# Fitting a helical minibinder to an archaeal AraC family regulator

The target is an AraC family transcriptional regulator from Haloferax elongans, or possibly one domain of it.

Target sequence: MDREPTTVVGIQTHYEGDDSIFEALWQEFGQRWDEFQSLATGDEAFGVMTDVDLETMEFDYTVGVAVDTPDEVPDELVTVDVPGGSYAVFETTLERFESDHEAVLSEWLPQSGYEHGASPEFELYGPEFESGDPTSAYDYYVPVTPTE

Starting binder: MEYRRRFMFILAFRILEKIEKANKGNREAYRSIRKIVLKEMKIMTDEEIFEFLRELIRILREEQ

This is the structural model for those sequences.
């Protein structure tokens, strides 16, 4: 699947071993949903993993919405650029993710004519997603680039 | 929680992929090892995964 570049505006946390930060971030996002919808170009929410440091297992995680006019965004919000390009997309759930990711990245991808790209991976949540339900479906986007 | 395991698997794959790329003459062998490792991680506890990822990071540093 080819995507145009997307600017995501949202709230960000830094992961360095404290897993409670993810639920807190999504709770704040949910409480401020009307604010985010007033900025958004669509009704989907993004979860974007950036600035990954493999040596420390730290990264930034941003929950937000796509916008057209990042200059009009409140200063307290964070902007994250999701580059345009090709992405492998699969529907999954929190409880299924480990198996679905393995099937795509370790089984499908090596035979696909693509390899893992450098852009951020991200989650895309439709309006029907329920964050407290590990069986609730969402889409996961993996950047890919043609082999040779 | 499921968020933690999700991110641990994402990180594990990136580490293993980086090790594979550092060993270009043996990429297919490292891809096979990666499949086995990720499968074994599914039955590990969170603490076992954390210690395993620390070991993968050590190997990655030695590949540089």
């Amino acid at each position: 699947m080819d995507r145009e570049p997307t600017t995501v505006v949202g709230i960000q946390t830094h992961y360095e071993g404290d897993d409670s930060i993810f639920e807190a971030l999504w709770q704040e996002f949910g409480q401020r949903w009307d604010e985010f919808q007033s900025l958004a170009t669509g009704d989907e929410a993004f979860g974007v993993m950036t600035d990954v440091d493999l040596e420390t297992m730290e990264f930034d995680y941003t929950v937000g919405v796509a916008v057209d006019t990042p200059d009009e965004v409140p200063d307290e919000l964070v902007t994250v650029d999701v580059p345009g390009g090709s992405y492998a997309v699969f529907e999954t759930t929190l409880e299924r993710f480990e198996s679905d990711h393995e099937a795509v990245l370790s089984e499908w991808l090596p035979q696909s004519g693509y390899e893992h790209g450098a852009s951020p991976e991200f989650e895309l949540y439709g309006p029907e997603f329920e964050s407290g339900d590990p069986t609730s479906a969402y889409d996961y986007y993996v950047p890919v680039t043609p082999t040779e | 929680m499921e968020y933690r395991r999700r991110f641990m698997f994402i990180l594990a794959f990136r580490i293993l992929e980086k090790i594979e790329k550092a060993n270009k003459g043996n990429r297919e062998a490292y891809r096979s090892i990666r499949k086995i490792v990720l499968k074994e991680m599914k039955i590990m506890t969170d603490e076992e995964i954390f210690e395993f990822l620390r070991e993968l990071i050590r190997i990655l540093r030695e590949e540089q």

Every structure and binding effect described here is computed, and none is measured.

The starting design is a 64-residue minibinder with three helices. Helix 1 makes most of the contacts, laying aromatic, aliphatic and basic side chains along the target's strands and flanking helices. Helix 2 touches the target around Glu102, and helix 3 rests against its loop around Met57. Mutations are always in the binder, and each variant is compared with the parent, the best design so far.

1. Y3H+R4H changes helix 1, where Tyr3 packs against the target's Phe22, Glu23 and Trp26, and Arg4 forms a salt bridge with its Asp19. Predicted affinity holds steady, so the parent stays. His3 keeps the aromatic neighbors, and His4 gains a hydrogen bond to the target's Tyr15, perhaps offsetting the lost bridge.

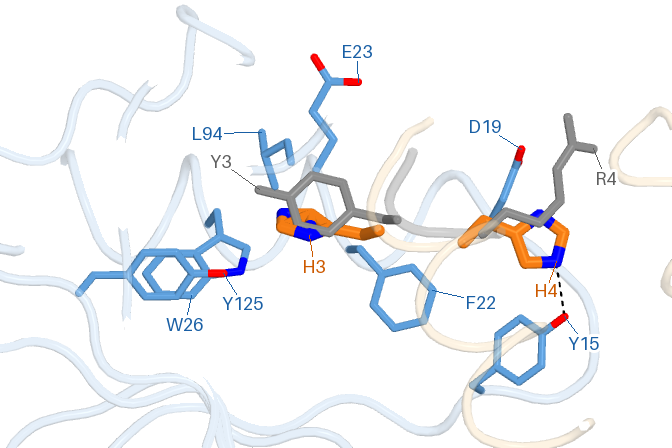
Y3H+R4H near the target's Tyr15, Asp19, Phe22 and Trp26, with old side chains gray, new ones orange and target residues blue. These views use one predicted model apiece and draw its polar contacts as dashes; the discussion ignores those that don't recur across predictions.

2. F9L+K35Y replaces Phe9, which lies against the target's Glu98, and Lys35 of helix 2, which grazes its Glu102 and Glu107. Predicted affinity falls. No reliable binding mode emerges, so either the lost ring or the lost positive charge could be responsible.

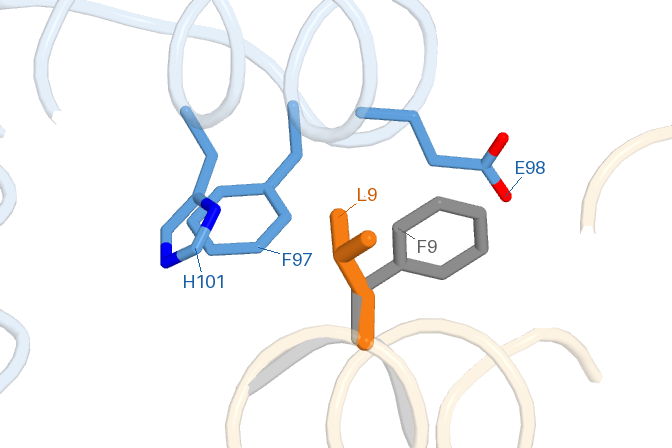
F9L beside the target's Phe97, Glu98 and His101.

3. In Y3E+R14K, Tyr3 gives up its ring on the target's Phe22 and Trp26. Arg14, also in helix 1, touches the target's Leu54 and His116 and pairs with its Glu121. The parent stays, as predicted affinity barely moves. Glu3 retains only Phe22, while Lys14 keeps Leu54 and the salt bridge, suggesting that either basic residue can serve there.

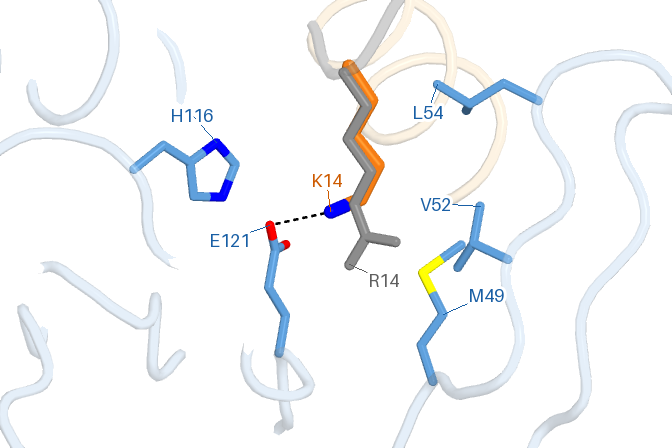
R14K near the target's Leu54, His116 and Glu121.

4. E2L+Y3F swaps Glu2, which only brushes the target's Leu94, Glu95 and Pro134, and removes the hydroxyl from Tyr3, beside its Phe22 and Trp26. Predicted affinity is about the same, and neither mutation is kept. Leu2 settles on Leu94 and Phe3 keeps both aromatic partners, so the hydroxyl seems dispensable.

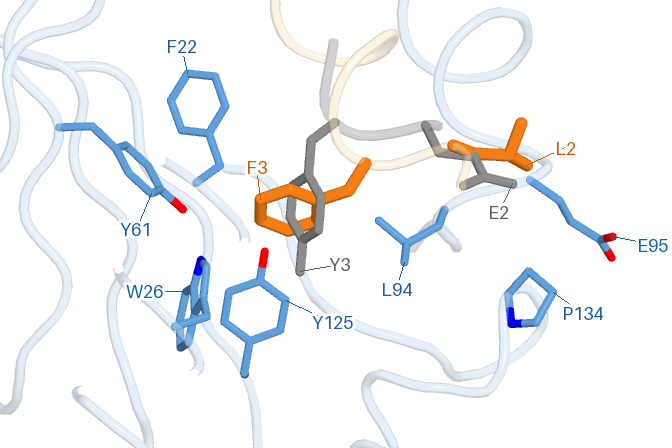
E2L+Y3F among the target's Phe22, Trp26, Leu94 and Pro134.

5. Y3F+K42P combines the same ring swap with a change in helix 2, where Lys42 hydrogen-bonds to the target's Ser99 and pairs with its Glu102. Predicted affinity falls, and the binder's placement becomes uncertain. Since Phe3 is tolerated in variant 4, the likelier cause is proline, which lacks the backbone NH that a helix uses for hydrogen bonding.

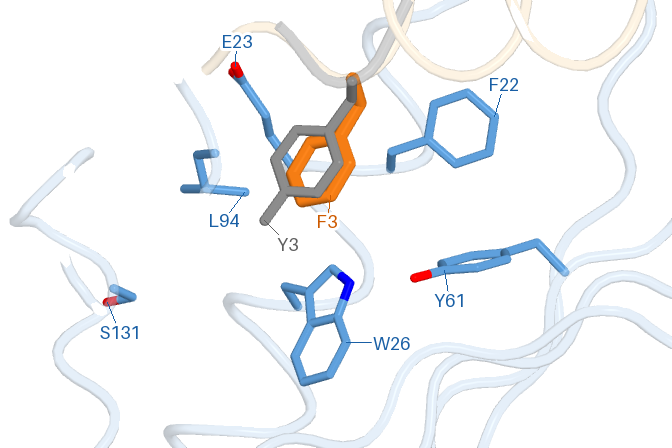
Y3F beside the target's Phe22, Glu23 and Trp26.

6. E2L+K42Q again replaces Glu2, near the target's Leu94, and Lys42, on its Ser99 and Glu102. Predicted affinity rises, making this the new parent. Leu2 packs against Leu94 and Pro134, and Gln42 against the target's Glu98 and Ser99. The binder's Leu38 and Lys39 now reach Glu102, and Lys39 pairs with the target's Glu107. Better seating of helix 2 may contribute, though neither mutation is tested alone.

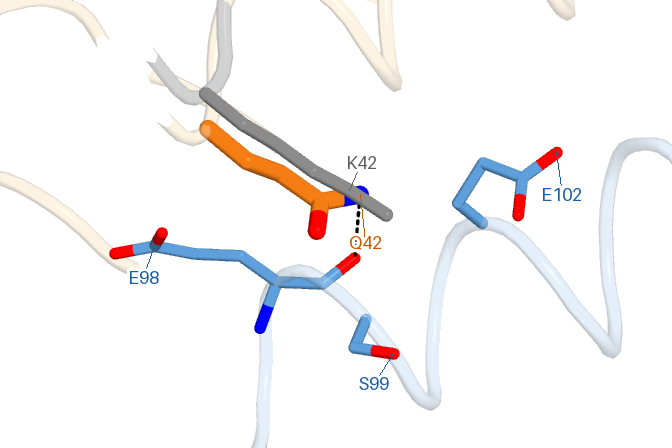
K42Q near the target's Glu98, Ser99 and Glu102.

7. I10R alters the middle of helix 1, where Ile10 sits against the target's Met49, Phe97 and Tyr140. Predicted affinity rises, and the mutation is carried forward. Arg10 keeps that packing, forms salt bridges with the target's Glu121 and Glu123, and hydrogen-bonds to Tyr140. This site mixes hydrophobic and acidic groups, which probably suits arginine's long hydrocarbon stem and charged tip.

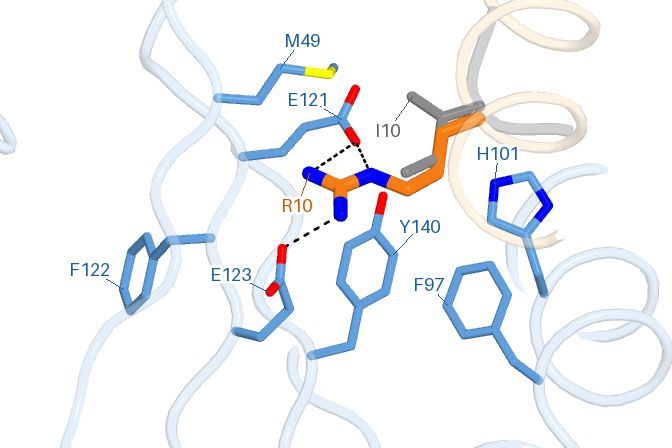
I10R among the target's Met49, Phe97, Glu121, Glu123 and Tyr140.

8. R10Q+L53A replaces that arginine, paired with the target's Glu121 and Glu123, and trims Leu53 of helix 3, which rests on its Met57. Predicted affinity falls sharply, with no dependable model of the complex. Glutamine cannot form salt bridges and alanine offers little packing, so both may contribute.

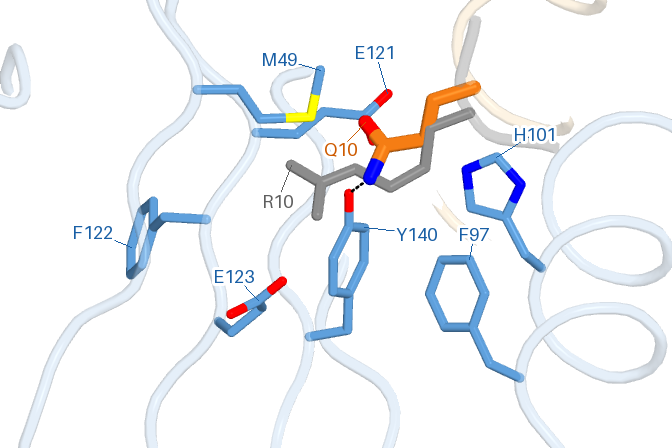
R10Q near the target's Phe97, Glu121, Glu123 and Tyr140.

9. R4Y+R10H exchanges Arg4, partner of the target's Asp19, and Arg10, partner of its Glu121 and Glu123. The result is a steep fall in predicted affinity. Tyr4 touches Asp19 and the target's Tyr15. His10 hydrogen-bonds to Glu121 but misses Glu123 and the target's Phe97 and Tyr140, and the binder's Arg14 loses its salt bridge too. Arg4 is replaceable in variant 1, so suspicion falls mainly on position 10.

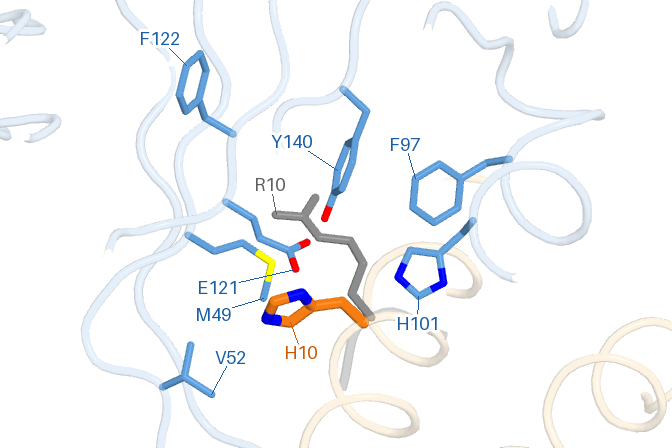
R10H near the target's Met49, Phe97, Glu121 and Tyr140.

10. R4G+F7P+R10T changes the same two arginines along with Phe7, which nestles among the target's Phe22, Met49, Phe59 and Tyr61. Predicted affinity falls. Gly4 hardly reaches the target's Asp19, Pro7 loses Met49 and Tyr61, and Thr10 keeps only Met49. Glycine and proline may also weaken the helix. The contacts don't explain why this costs less than variant 9.

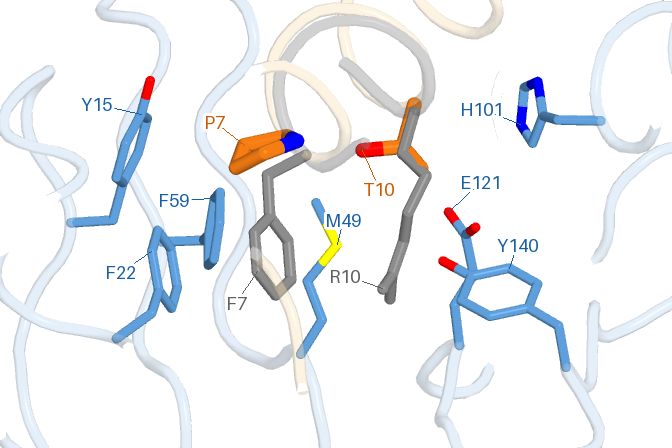
F7P+R10T near the target's Phe22, Met49, Phe59 and Glu121.

11. F9L+F13L swaps rings for leucines in helix 1. Phe9 lies on the target's Glu98, and Phe13 against its His101, Leu105 and His116. Predicted affinity falls a long way, and the binder finds no convincing position. Leucine may be too small to stand in for one or both rings.

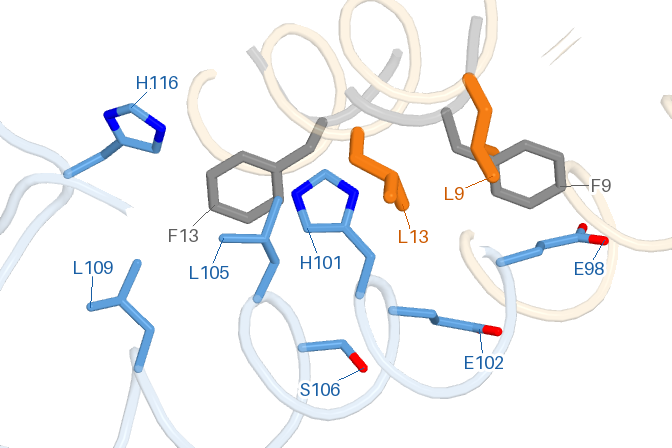
F9L+F13L near the target's Glu98, His101, Leu105 and His116.

12. R4K+F13L changes Arg4, paired with the target's Asp19, and Phe13, between its His101 and His116. Again predicted affinity falls sharply, without a trustworthy pose. Lysine preserves the charge at position 4, which makes F13L the more plausible cause.

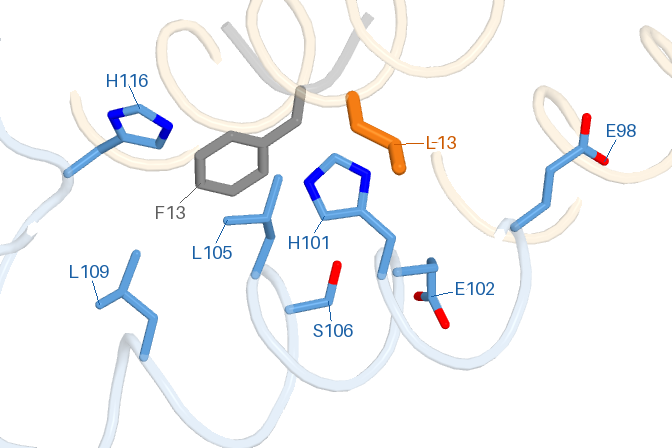
F13L beside the target's His101, Leu105 and His116.

13. R4A+F50K removes Arg4's bridge to the target's Asp19 and replaces Phe50, a helix 3 residue lying on its Met57. Predicted affinity rises, and both mutations join the parent. Ala4 fits against Asp19 and the target's Phe22, while Lys50 takes over the salt bridge. Supplying the charge from helix 3 may let helix 1 sit more snugly.

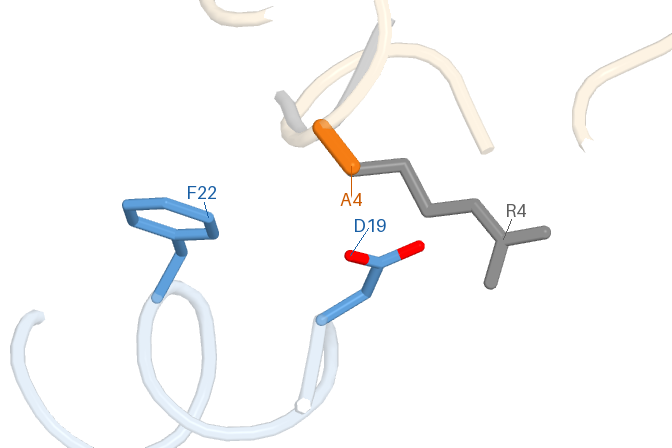
R4A beside the target's Asp19 and Phe22.

14. M1S+R6M changes Met1, which has no lasting target contact, and Arg6 of helix 1. That arginine packs on the target's Leu94 and Phe97, pairs with its Glu123, and hydrogen-bonds to its Tyr125 and Tyr138. With a rise in predicted affinity, this becomes the parent. Ser1 only skims the target's Asp19, while Met6 packs against Leu94, Phe97 and Tyr138. With the binder's Arg10 already engaging Glu123, a hydrophobic side chain may suit this spot better.

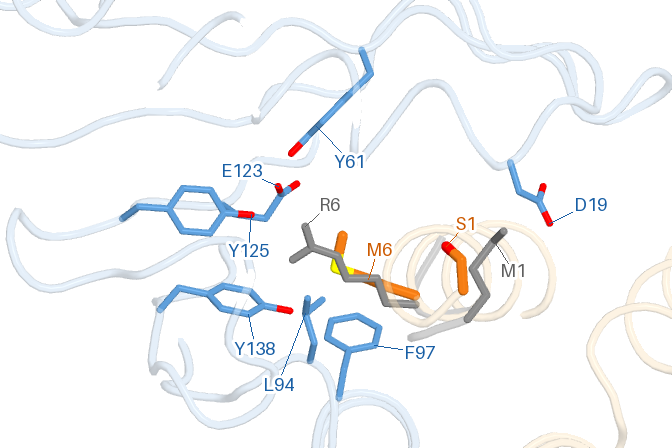
M1S+R6M with the target's Asp19, Leu94, Phe97, Glu123 and Tyr138.

15. F13L+I15R replaces Phe13, on the target's His101, Leu105 and His116, and its helix 1 neighbor Ile15, on the target's Leu54. Predicted affinity falls steeply. Leu13 loses His116, and Arg15 leaves Leu54 for the target's Met57. Every variant carrying F13L fares this badly, which suggests the ring matters, although it is never changed alone.

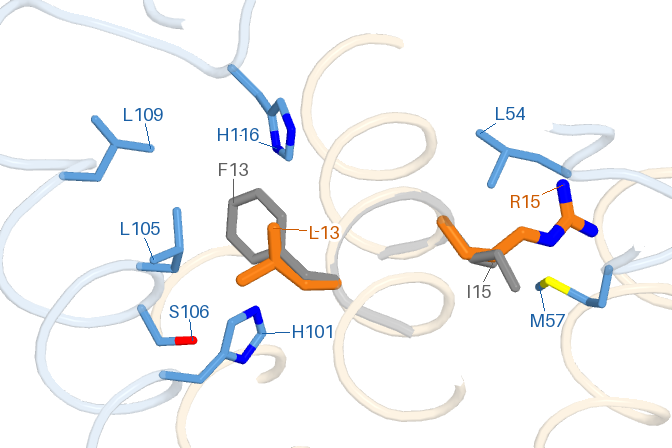
F13L+I15R near the target's Leu54, Met57, His101, Leu105 and His116.

16. M8L+L38M+I57V makes a conservative swap in each helix. Met8 touches the target's Tyr15, Leu38 its Glu102, and Ile57 its Glu55 and Met57. Predicted affinity rises, and all three are kept. Leu8 and Met38 make only glancing contact, Val57 retains both partners, and the binder's Gln64 gains a hydrogen bond to Glu55. These small shifts don't clearly explain the gain.

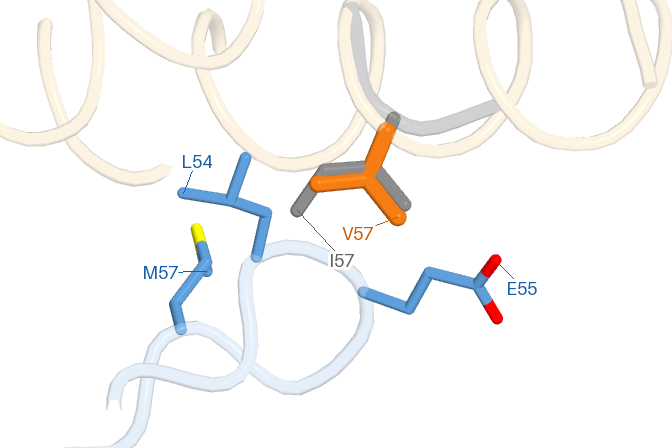
I57V beside the target's Leu54, Glu55 and Met57.

Variant 16 is the best design overall, with a confidently modelled interface and far higher predicted affinity than the start. It carries M1S+E2L+R4A+R6M+M8L+I10R+L38M+K42Q+F50K+I57V.

Final binder: SLYARMFLFRLAFRILEKIEKANKGNREAYRSIRKIVMKEMQIMTDEEIKEFLRELVRILREEQ

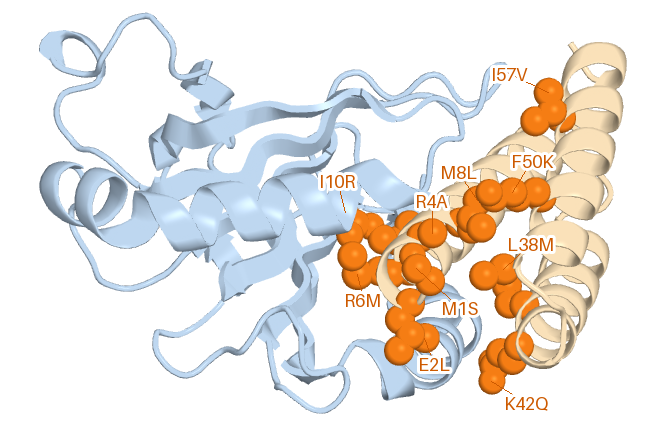
The final complex, with the target pale blue, the binder pale orange and side chains that differ from the start as orange spheres.

For this target, the predictions favor a binder anchored by helix 1. The clearest preference is for arginine at position 10, reaching past the target's Phe97 and Tyr140 to its Glu121 and Glu123. Around it, the best designs keep phenylalanine at 7 and 13, probably at 9 too, and a positive charge at 14. Hydrophobic Leu2 and Met6 cover the target's Leu94, while position 3 is forgiving.

At the edges, the models favor a small residue at 4 together with Lys50 for the target's Asp19, glutamine at 42, and aliphatic residues at 53 and 57 against the target's Met57. They argue against shorter polar residues at 10, leucine at 13 and proline within the helices, though each of those warnings comes from combined mutations.